The starting design was an antibody Fv set against an acidic face of a BolA family transcriptional regulator from Halobacteria. All structures and binding changes described here were computed predictions, and none was checked by measurement.

Target sequence: MESQEVSERIESEMPDADVEVVEEDHEDERSDGAHFGVVVVSDGFEGMSRVDRHRAVYDALGEAMGGEIHAVEIRARTHDEAEG

Starting design: VH: QVQLTESGPGLVAPSQSLSITCTVSGFSLTSAGVHWVRQPPGKGLEWLVVIFLSGNTTYNSALKSRLSISKDNSKSQVFLKMNSLQTDDTAMYYCARLGGKSYWGQGTTLTVSS VL: DIELTQSPATLSVTPGDSVSLSCRASQSINNSLHWYQQKSHESPRLLIKYASTLVSGIPSRFSGSGSGTDFTLSINSVETEDFGMYFCQQMYRWPLTFGGGTKLEIK

In silico complex, binder last:
Amino acid sequence: MESQEVSERIESEMPDADVEVVEEDHEDERSDGAHFGVVVVSDGFEGMSRVDRHRAVYDALGEAMGGEIHAVEIRARTHDEAEG
Amino acid sequence: QVQLTESGPGLVAPSQSLSITCTVSGFSLTSAGVHWVRQPPGKGLEWLVVIFLSGNTTYNSALKSRLSISKDNSKSQVFLKMNSLQTDDTAMYYCARLGGKSYWGQGTTLTVSS
Amino acid sequence: DIELTQSPATLSVTPGDSVSLSCRASQSINNSLHWYQQKSHESPRLLIKYASTLVSGIPSRFSGSGSGTDFTLSINSVETEDFGMYFCQQMYRWPLTFGGGTKLEIK
Repeated sequence: MESQEVSERIESEMPDADVEVVEEDHEDERSDGAHFGVVVVSDGFEGMSRVDRHRAVYDALGEAMGGEIHAVEIRARTHDEAEG
Repeated sequence: QVQLTESGPGLVAPSQSLSITCTVSGFSLTSAGVHWVRQPPGKGLEWLVVIFLSGNTTYNSALKSRLSISKDNSKSQVFLKMNSLQTDDTAMYYCARLGGKSYWGQGTTLTVSS
Repeated sequence: DIELTQSPATLSVTPGDSVSLSCRASQSINNSLHWYQQKSHESPRLLIKYASTLVSGIPSRFSGSGSGTDFTLSINSVETEDFGMYFCQQMYRWPLTFGGGTKLEIK
């Protein structure tokens, strides 16, 4: 799965989010799945715990987690948090 | 400060194509998505399309067959094209950042008339 | 598509009155509902984000409430500068949609 497809899955489920995805170094050497770093900025996260924010992003990725996507490191922030 | 500015042809004949440019400043097109929204005279707002910071796009399905969006990150420009114009495409056309940070251009008027 | 129904279509009031504007969604949109003001010949201006969060720089006489399907914008003690159109907008699912608007006009 490519980084643009990862961002597309999140964008399709979270219309108010700005999403940046970076592939990890190991993708080229692996056949089982890929590692991604994901930054999601959304004011929909206001008032949500870190756990709940991560769950929302994981839910947006859906069935790809654990198959096409081996691991993801999530940074989920509001716009105010991203500016600070 | 964030600014968006639309420029377009003003008056176009039916069946022709529209091309509108949104020029942005105060932010990079690699850091936020840009939407197009239109408003017919005296009517409400209709969302058309977004181009995300990634370059991915999502279109209003009712208009998807006639719309295309693209951008040039280095020029800070977003381009909207609409084919097969009809008189009911007459509207104010806005480009905007939406969501938690909301910024709108002043809009550019399109009149579709013989 | 998620339909947003605004009511009433027009509110005629005197400055100093307090008013409430309604927006109802055709399905649950949680709190992903935003309120805009649009004055004549101007671009929309965001007032309330995520149902109830007042945008920085917007007067505190504006407030929002609701979640799920029923949402309210309240203006406590309307001022002359508040007359104009008000739209709700959802950002829960594609396509993004706007309500038909409520016109707030002087009585």

Residues are numbered sequentially along each chain, not by an antibody scheme. In CDR-H2, heavy-chain F52, S54 and N56 met the target helix carrying Q4, S7 and E11, while heavy-chain L53 lay on the strand at D18 and V19. Light-chain M91 and W94 covered the stretch from target E11 to D16, and light-chain Y50 reached D16, D43 and G44. Light-chain K49 formed a salt bridge with target D43, and heavy-chain K101 did so with D80 and E83.

Each trial was built on, and compared with, the best design up to that point, called the reference.

## Trial 1: heavy-chain F52→K

Against the starting design, F52→K in CDR-H2 was predicted to win on binding. The phenylalanine had only rested against target E11. Lysine kept that contact and added hydrogen bonds to the backbone of P15 and A17, although heavy-chain K101 lost its salt bridge to D80. A long chain ending in an amine probably suited the exposed carbonyls of this loop. The variant became the reference.

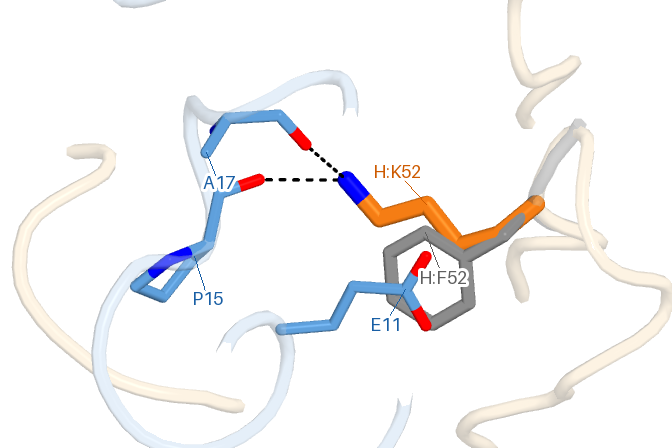
Heavy-chain F52→K near target E11, P15 and A17, with the old side chain in gray, the new one in orange and target residues in blue. Each close-up shows one of several predicted models, with close polar atoms joined by dashes; the description keeps to bonds found in a majority of the models.

## Trial 2: heavy-chain G100→S

In the model, G100→S in CDR-H3 seemed to leave affinity much lower. Glycine had only grazed target D43 and H79. Serine pressed against D43 and hydrogen-bonded to it, while heavy-chain N56 stopped packing against Q4. The loop may have needed glycine's small size or backbone freedom more than another hydrogen bond.

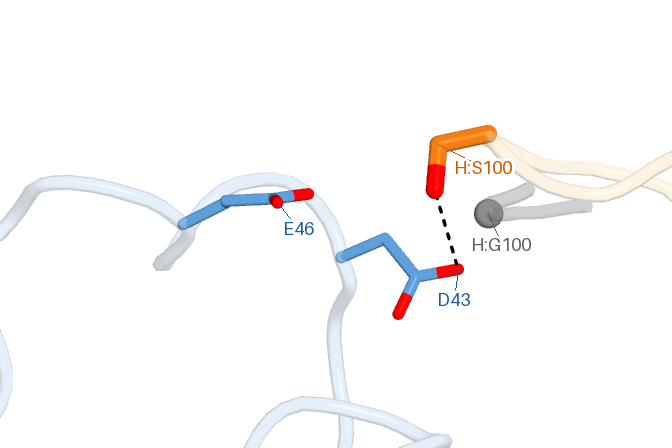
Heavy-chain G100→S with target D43 and E46, the old binder overlaid on the new pose.

## Trial 3: light-chain S32→N

The computed verdict on S32→N in CDR-L1 was improved binding. Serine had made no lasting contact with the target, whereas asparagine hydrogen-bonded to D16. The longer side chain apparently brought a donor within reach of the carboxylate. This mutation joined heavy-chain K52 in the reference.

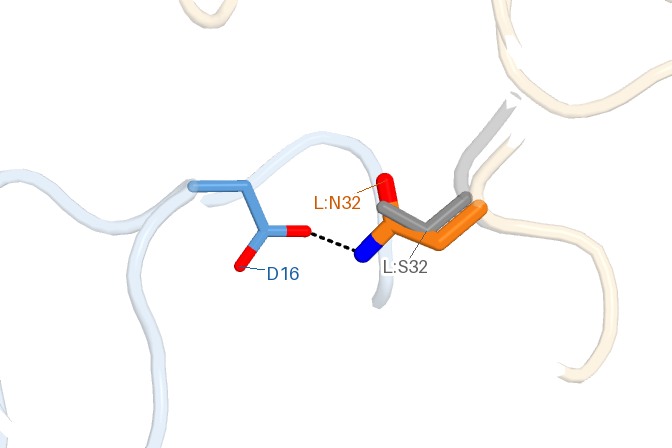
Light-chain S32→N beside target D16.

## Trial 4: heavy-chain L53→P

With L53→P in CDR-H2, the complex was predicted to form less readily. Leucine had covered target D18 and V19, but proline reached only D18, and heavy-chain N56 lost its packing on Q4. New salt bridges from heavy-chain K52 to D18 and from K101 to D80 did not compensate. Proline's rigid backbone may have distorted the loop.

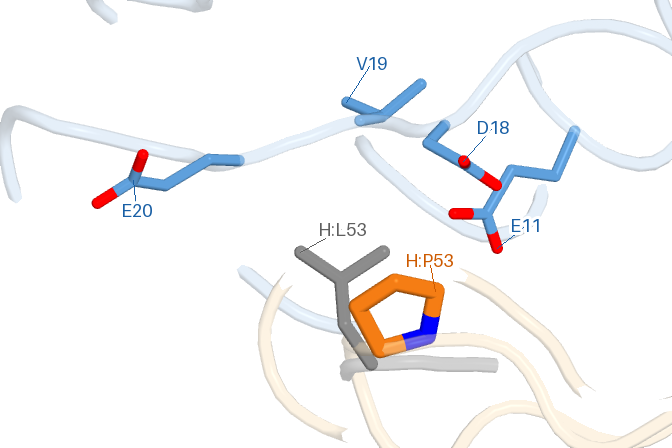
Heavy-chain L53→P with target E11, D18, V19 and E20.

## Trial 5: light-chain Y50→N

Y50→N in CDR-L2 likely tied with the reference on predicted binding. Tyrosine had lain across target D16, D43 and G44, hydrogen-bonding to D16 and the G44 backbone. Asparagine instead bonded to the D43 backbone. Light-chain N32 lost its bond to D16, and light-chain K49 gained a salt bridge to D80. The ring therefore appeared dispensable, though a tie left the reference unchanged.

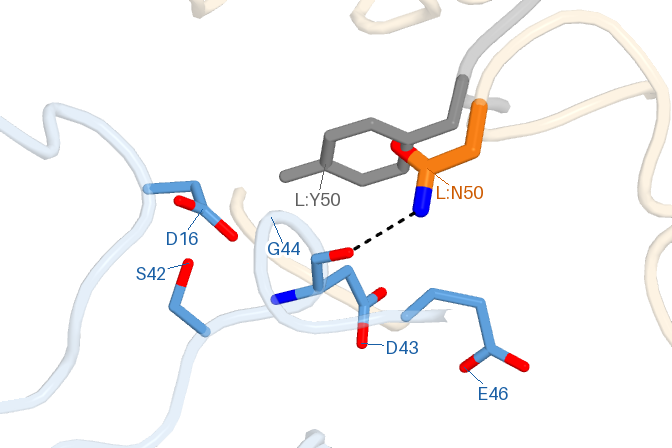
Light-chain Y50→N among target D16, S42, D43, G44 and E46.

## Trial 6: heavy-chain K52→L

K52→L appeared to leave modelled affinity far lower. Leucine still touched target E11 but could not replace lysine's hydrogen bonds to the P15 and A17 backbone, and a new salt bridge between light-chain R93 and target E13 did not rescue it. Together with the original phenylalanine, this suggested that hydrophobic contact alone served the position poorly.

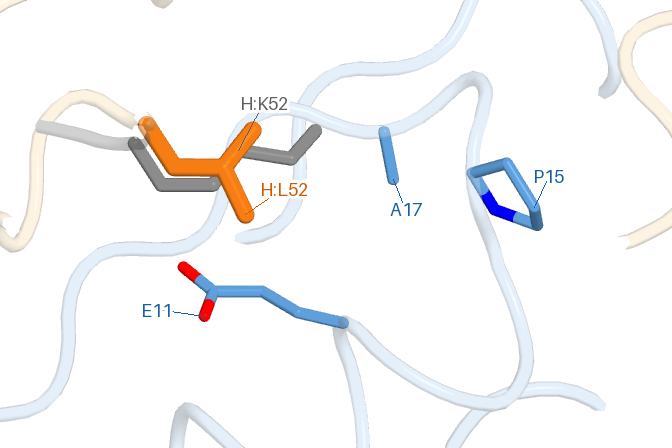
Heavy-chain K52→L near target E11, P15 and A17.

## Trial 7: heavy-chain G33→I

The predicted verdict on G33→I in CDR-H1 was sharply reduced binding. Glycine had sat at the edge of contact with target D18. The variant could not be placed reliably on the target, so its contacts were unknown. A bulky, branched side chain may simply have had no room there.

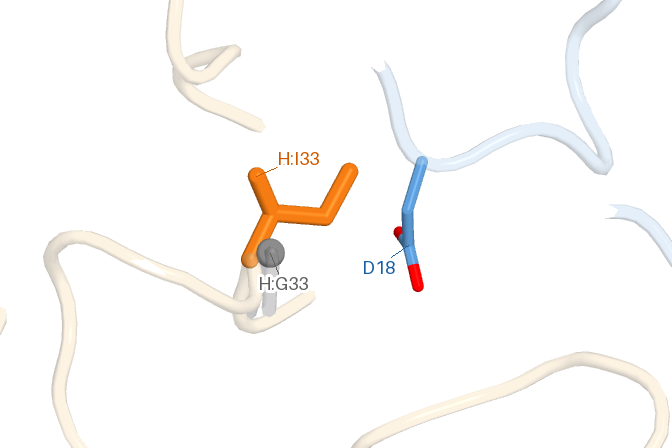
Heavy-chain G33→I near target D18, the variant overlaid on the earlier design's pose.

## Trial 8: heavy-chain L53→R

After L53→R, the complex was expected to form less readily. Arginine gave up leucine's contact with target D18 and lay along V19 and E20, with a hydrogen bond to the V19 backbone and a salt bridge to E20. These contacts looked favorable and did not explain the loss. Pairing charges was evidently no guarantee of a gain, even on this acidic surface.

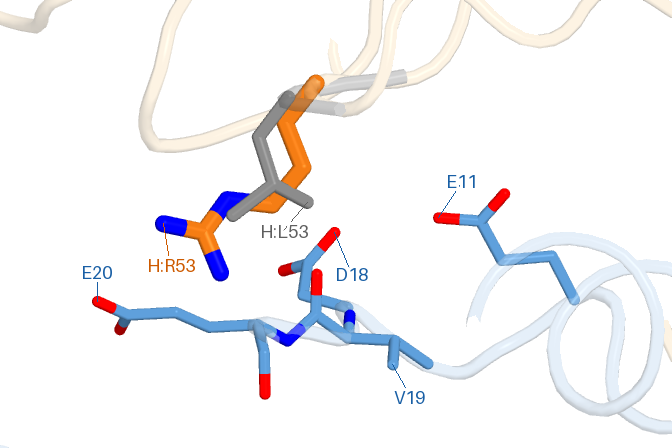
Heavy-chain L53→R with target E11, D18, V19 and E20.

## Trial 9: light-chain Y50→K

Against the reference, Y50→K was predicted to lose on binding. Lysine kept only tyrosine's packing against target D43 and formed no salt bridge of its own. As with asparagine, light-chain N32 let go of D16 and K49 gained D80. A second positive charge next to K49 may have been costly without a partner.

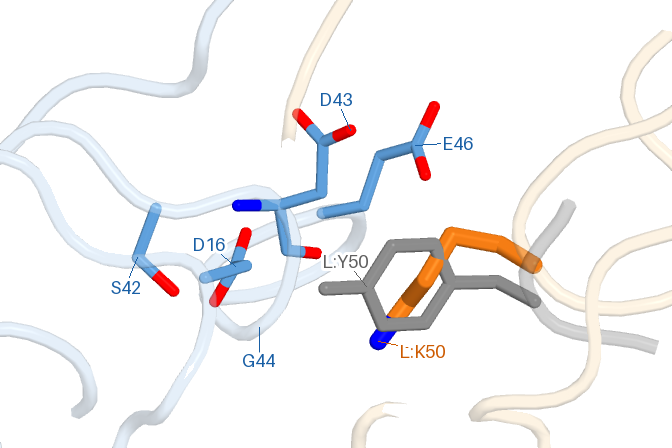
Light-chain Y50→K among target D16, S42, D43, G44 and E46.

## Trial 10: light-chain L96→Y

The calculation suggested that L96→Y in CDR-L3 left affinity much lower. Leucine had just brushed target P15, while tyrosine packed against it and hydrogen-bonded to its backbone. However, light-chain W94 lost contact with S12, and heavy-chain N56 lost its packing on Q4. The larger ring may have nudged the binder away from that helix.

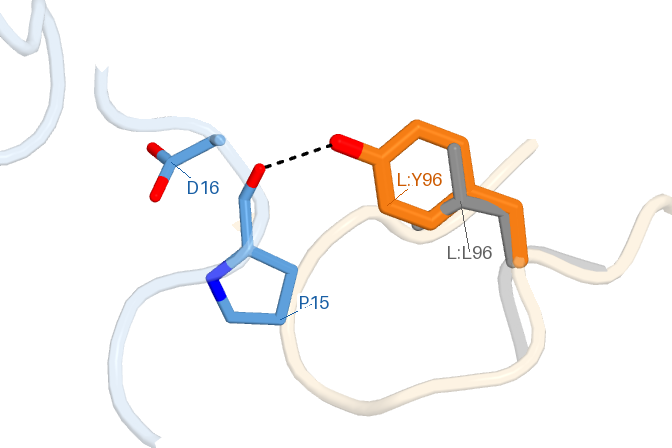
Light-chain L96→Y beside target P15 and D16.

## Trial 11: heavy-chain L53→I

For L53→I, the computed verdict was essentially unchanged binding. Isoleucine kept the contact with target D18 but not V19, and heavy-chain S54 lost its hydrogen bond to E11. An aliphatic side chain of the same size seemed to be tolerated, which also implied that losing V19 did not by itself explain the proline result. Leucine stayed in the reference.

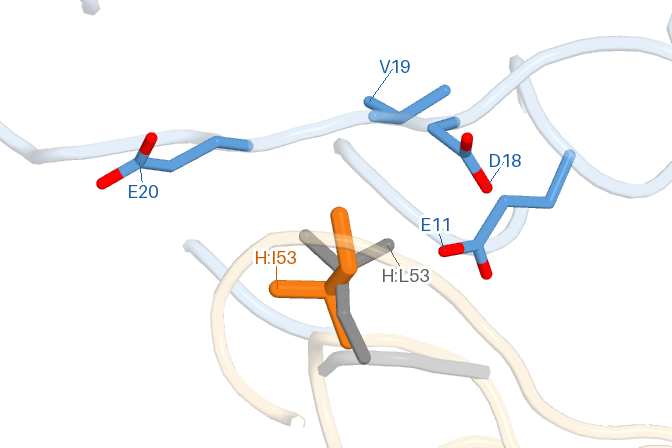
Heavy-chain L53→I with target E11, D18, V19 and E20.

## Trial 12: light-chain Y50→H

With Y50→H, the modelled complex formed less readily. Of tyrosine's contacts, histidine retained only the packing against target D43. The heavy-chain G100 backbone gained a hydrogen bond to D43, and light-chain K49 switched from D43 to D80. Hydrogen bonds from light-chain N32 to D16 and from heavy-chain S54 to E11 disappeared. The smaller polar ring seemed an incomplete substitute, though no single contact accounted for the drop.

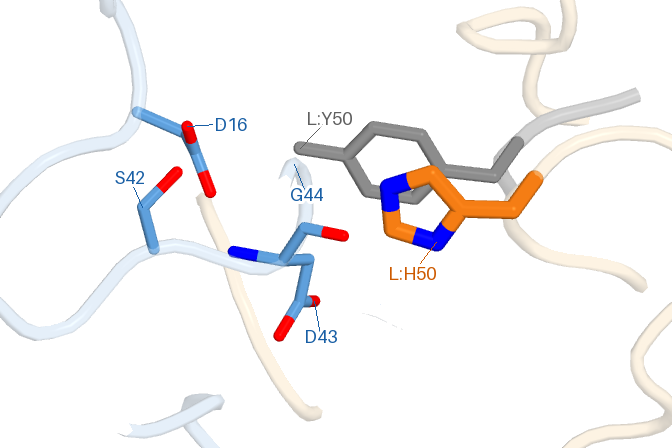
Light-chain Y50→H among target D16, S42, D43 and G44.

## Trial 13: heavy-chain N56→E

N56→E in CDR-H2 was predicted to lose heavily to the reference. Asparagine had hydrogen-bonded to target Q4, S7 and E11 and rested against Q4 and E8. No dependable binding arrangement emerged for the variant. Glutamate lacks the amide's donor group, and its charge was probably repelled by E8 and E11.

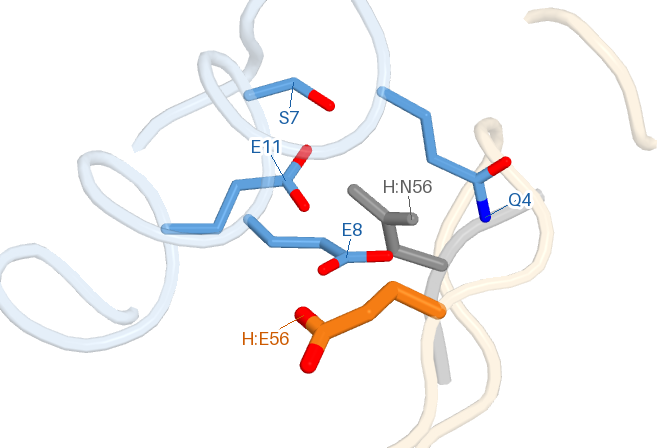
Heavy-chain N56→E with target Q4, S7, E8 and E11.

## Trial 14: light-chain R93→P

R93→P in CDR-L3 seemed to leave predicted affinity far lower. Arginine had hydrogen-bonded to the backbone of target E13, and with proline the position of the binder became uncertain. Proline removed a donor and a positive charge, and may also have bent the loop that presented light-chain W94.

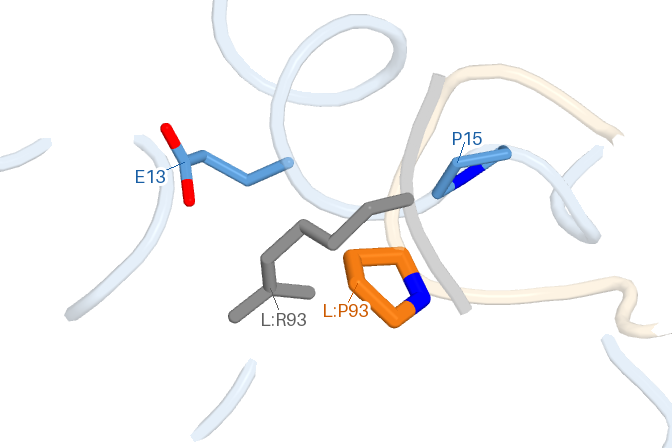
Light-chain R93→P near target E13 and P15, the variant overlaid on the earlier design's pose.

## Trial 15: heavy-chain S31→D

The modelled verdict on S31→D in CDR-H1 was about the same binding. Both serine and aspartate were only marginally in contact with target D18. The position was probably too peripheral for the added negative charge to matter, and the mutation was not kept.

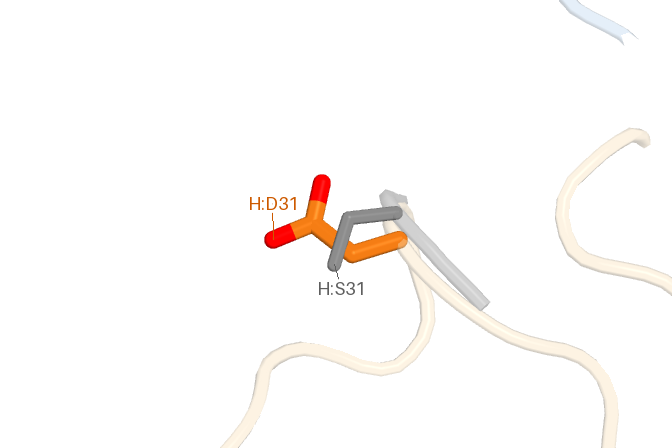
Heavy-chain S31→D, with no target residue close enough to be drawn.

## Trial 16: light-chain Y50→M

With Y50→M, the complex was predicted to form more readily. Methionine packed against target D43 and gave up tyrosine's contacts with D16 and G44, and light-chain N32 again lost D16. Meanwhile, heavy-chain L53 extended its contact to E20, the heavy-chain G100 backbone bonded to D43, and light-chain K49 paired with D80.

Histidine had brought those last two contacts as well, so they could not explain the gain alone. A flexible, nonpolar side chain may have let the whole interface settle more comfortably. This variant became the reference.

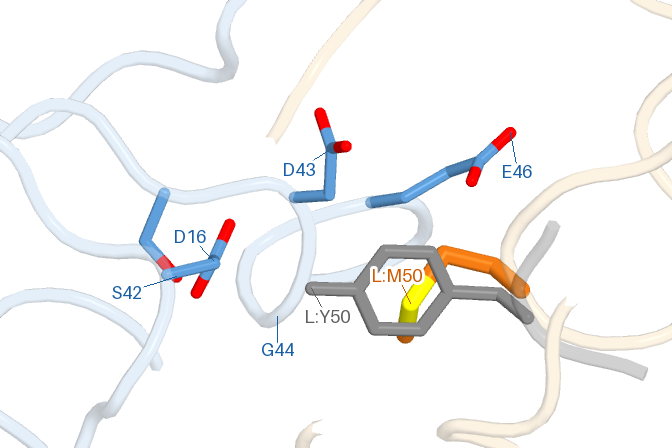
Light-chain Y50→M among target D16, S42, D43, G44 and E46.

## Trial 17: heavy-chain G99→N

Against the new reference, G99→N in CDR-H3 likely tied on computed binding. Glycine had only skirted target D16, D43 and H79. Asparagine lay against D16 and hydrogen-bonded to D18 and the backbone of P15 and A17. Heavy-chain K101 regained E83, and light-chain N32 and R93 regained their bonds to D16 and E13.

However, heavy-chain K52 lost its own bonds to P15 and A17, and L53 slipped off V19. Asparagine seemed largely to have taken over partners that lysine already satisfied, and it was not carried forward.

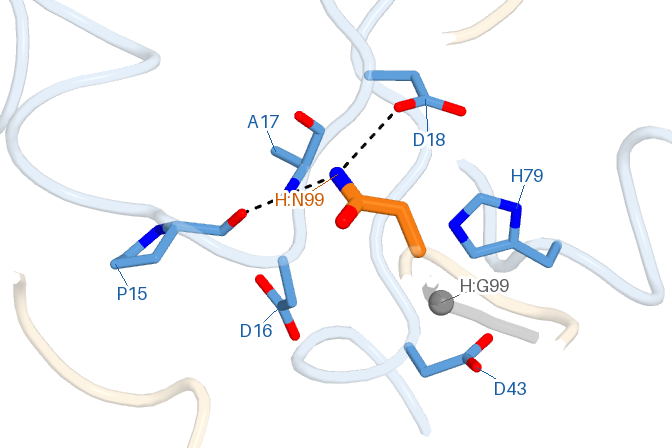
Heavy-chain G99→N with target P15, D16, A17, D18, D43 and H79.

## Trial 18: heavy-chain L53→F

L53→F appeared to leave computed affinity much lower. Phenylalanine covered target D18, V19 and E20 just as leucine had, and light-chain R93 regained its bond to the E13 backbone. The contacts did not explain the drop, though a rigid ring may have fitted the strand less well.

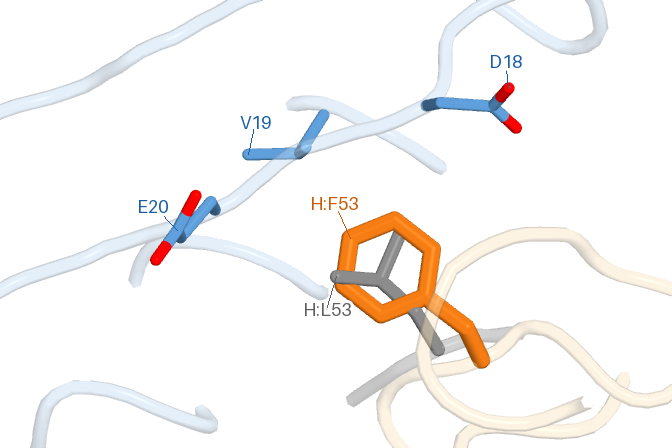
Heavy-chain L53→F with target D18, V19 and E20.

## Final design and what the predictions favored

The best design came from trial 16 and carried heavy-chain F52→K with light-chain S32→N/Y50→M. It was predicted to bind far better than the starting design, and its interface was modelled with confidence.

Final design: VH: QVQLTESGPGLVAPSQSLSITCTVSGFSLTSAGVHWVRQPPGKGLEWLVVIKLSGNTTYNSALKSRLSISKDNSKSQVFLKMNSLQTDDTAMYYCARLGGKSYWGQGTTLTVSS VL: DIELTQSPATLSVTPGDSVSLSCRASQSINNNLHWYQQKSHESPRLLIKMASTLVSGIPSRFSGSGSGTDFTLSINSVETEDFGMYFCQQMYRWPLTFGGGTKLEIK

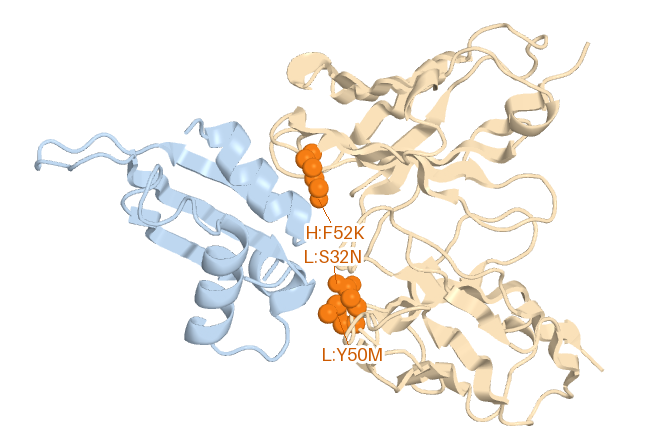
The whole final complex, with the target in pale blue, the binder in pale orange and side chains that differ from the start as orange spheres.

On the heavy chain, the predictions favored a CDR-H2 spanning the target's first helix and neighboring strand. That meant lysine at 52 to reach the P15 and A17 backbone, a medium aliphatic residue at 53 against D18, and neutral hydrogen-bonding side chains at 54 and 56 facing Q4, S7 and E11. Glycine was preferred to the replacements tried at 33 and 100.

On the light chain, they favored methionine at 50 against target D43, with K49 paired to D80 and T53 hydrogen-bonded to E46. M91 and W94, never varied, covered D16, S12 and P15. Asparagine at 32 helped when introduced, although its bond to D16 was absent from the final model.

The predictions argued against a negative charge at heavy-chain 56, proline at heavy-chain 53 or light-chain 93, and aromatic bulk at heavy-chain 53 or light-chain 96. Positive charge was favored at heavy-chain 52 but not at heavy-chain 53 or light-chain 50. Overall, this acidic target appeared to want well-placed hydrogen-bond donors and modestly sized, flexible side chains that left the neighboring contacts room to form.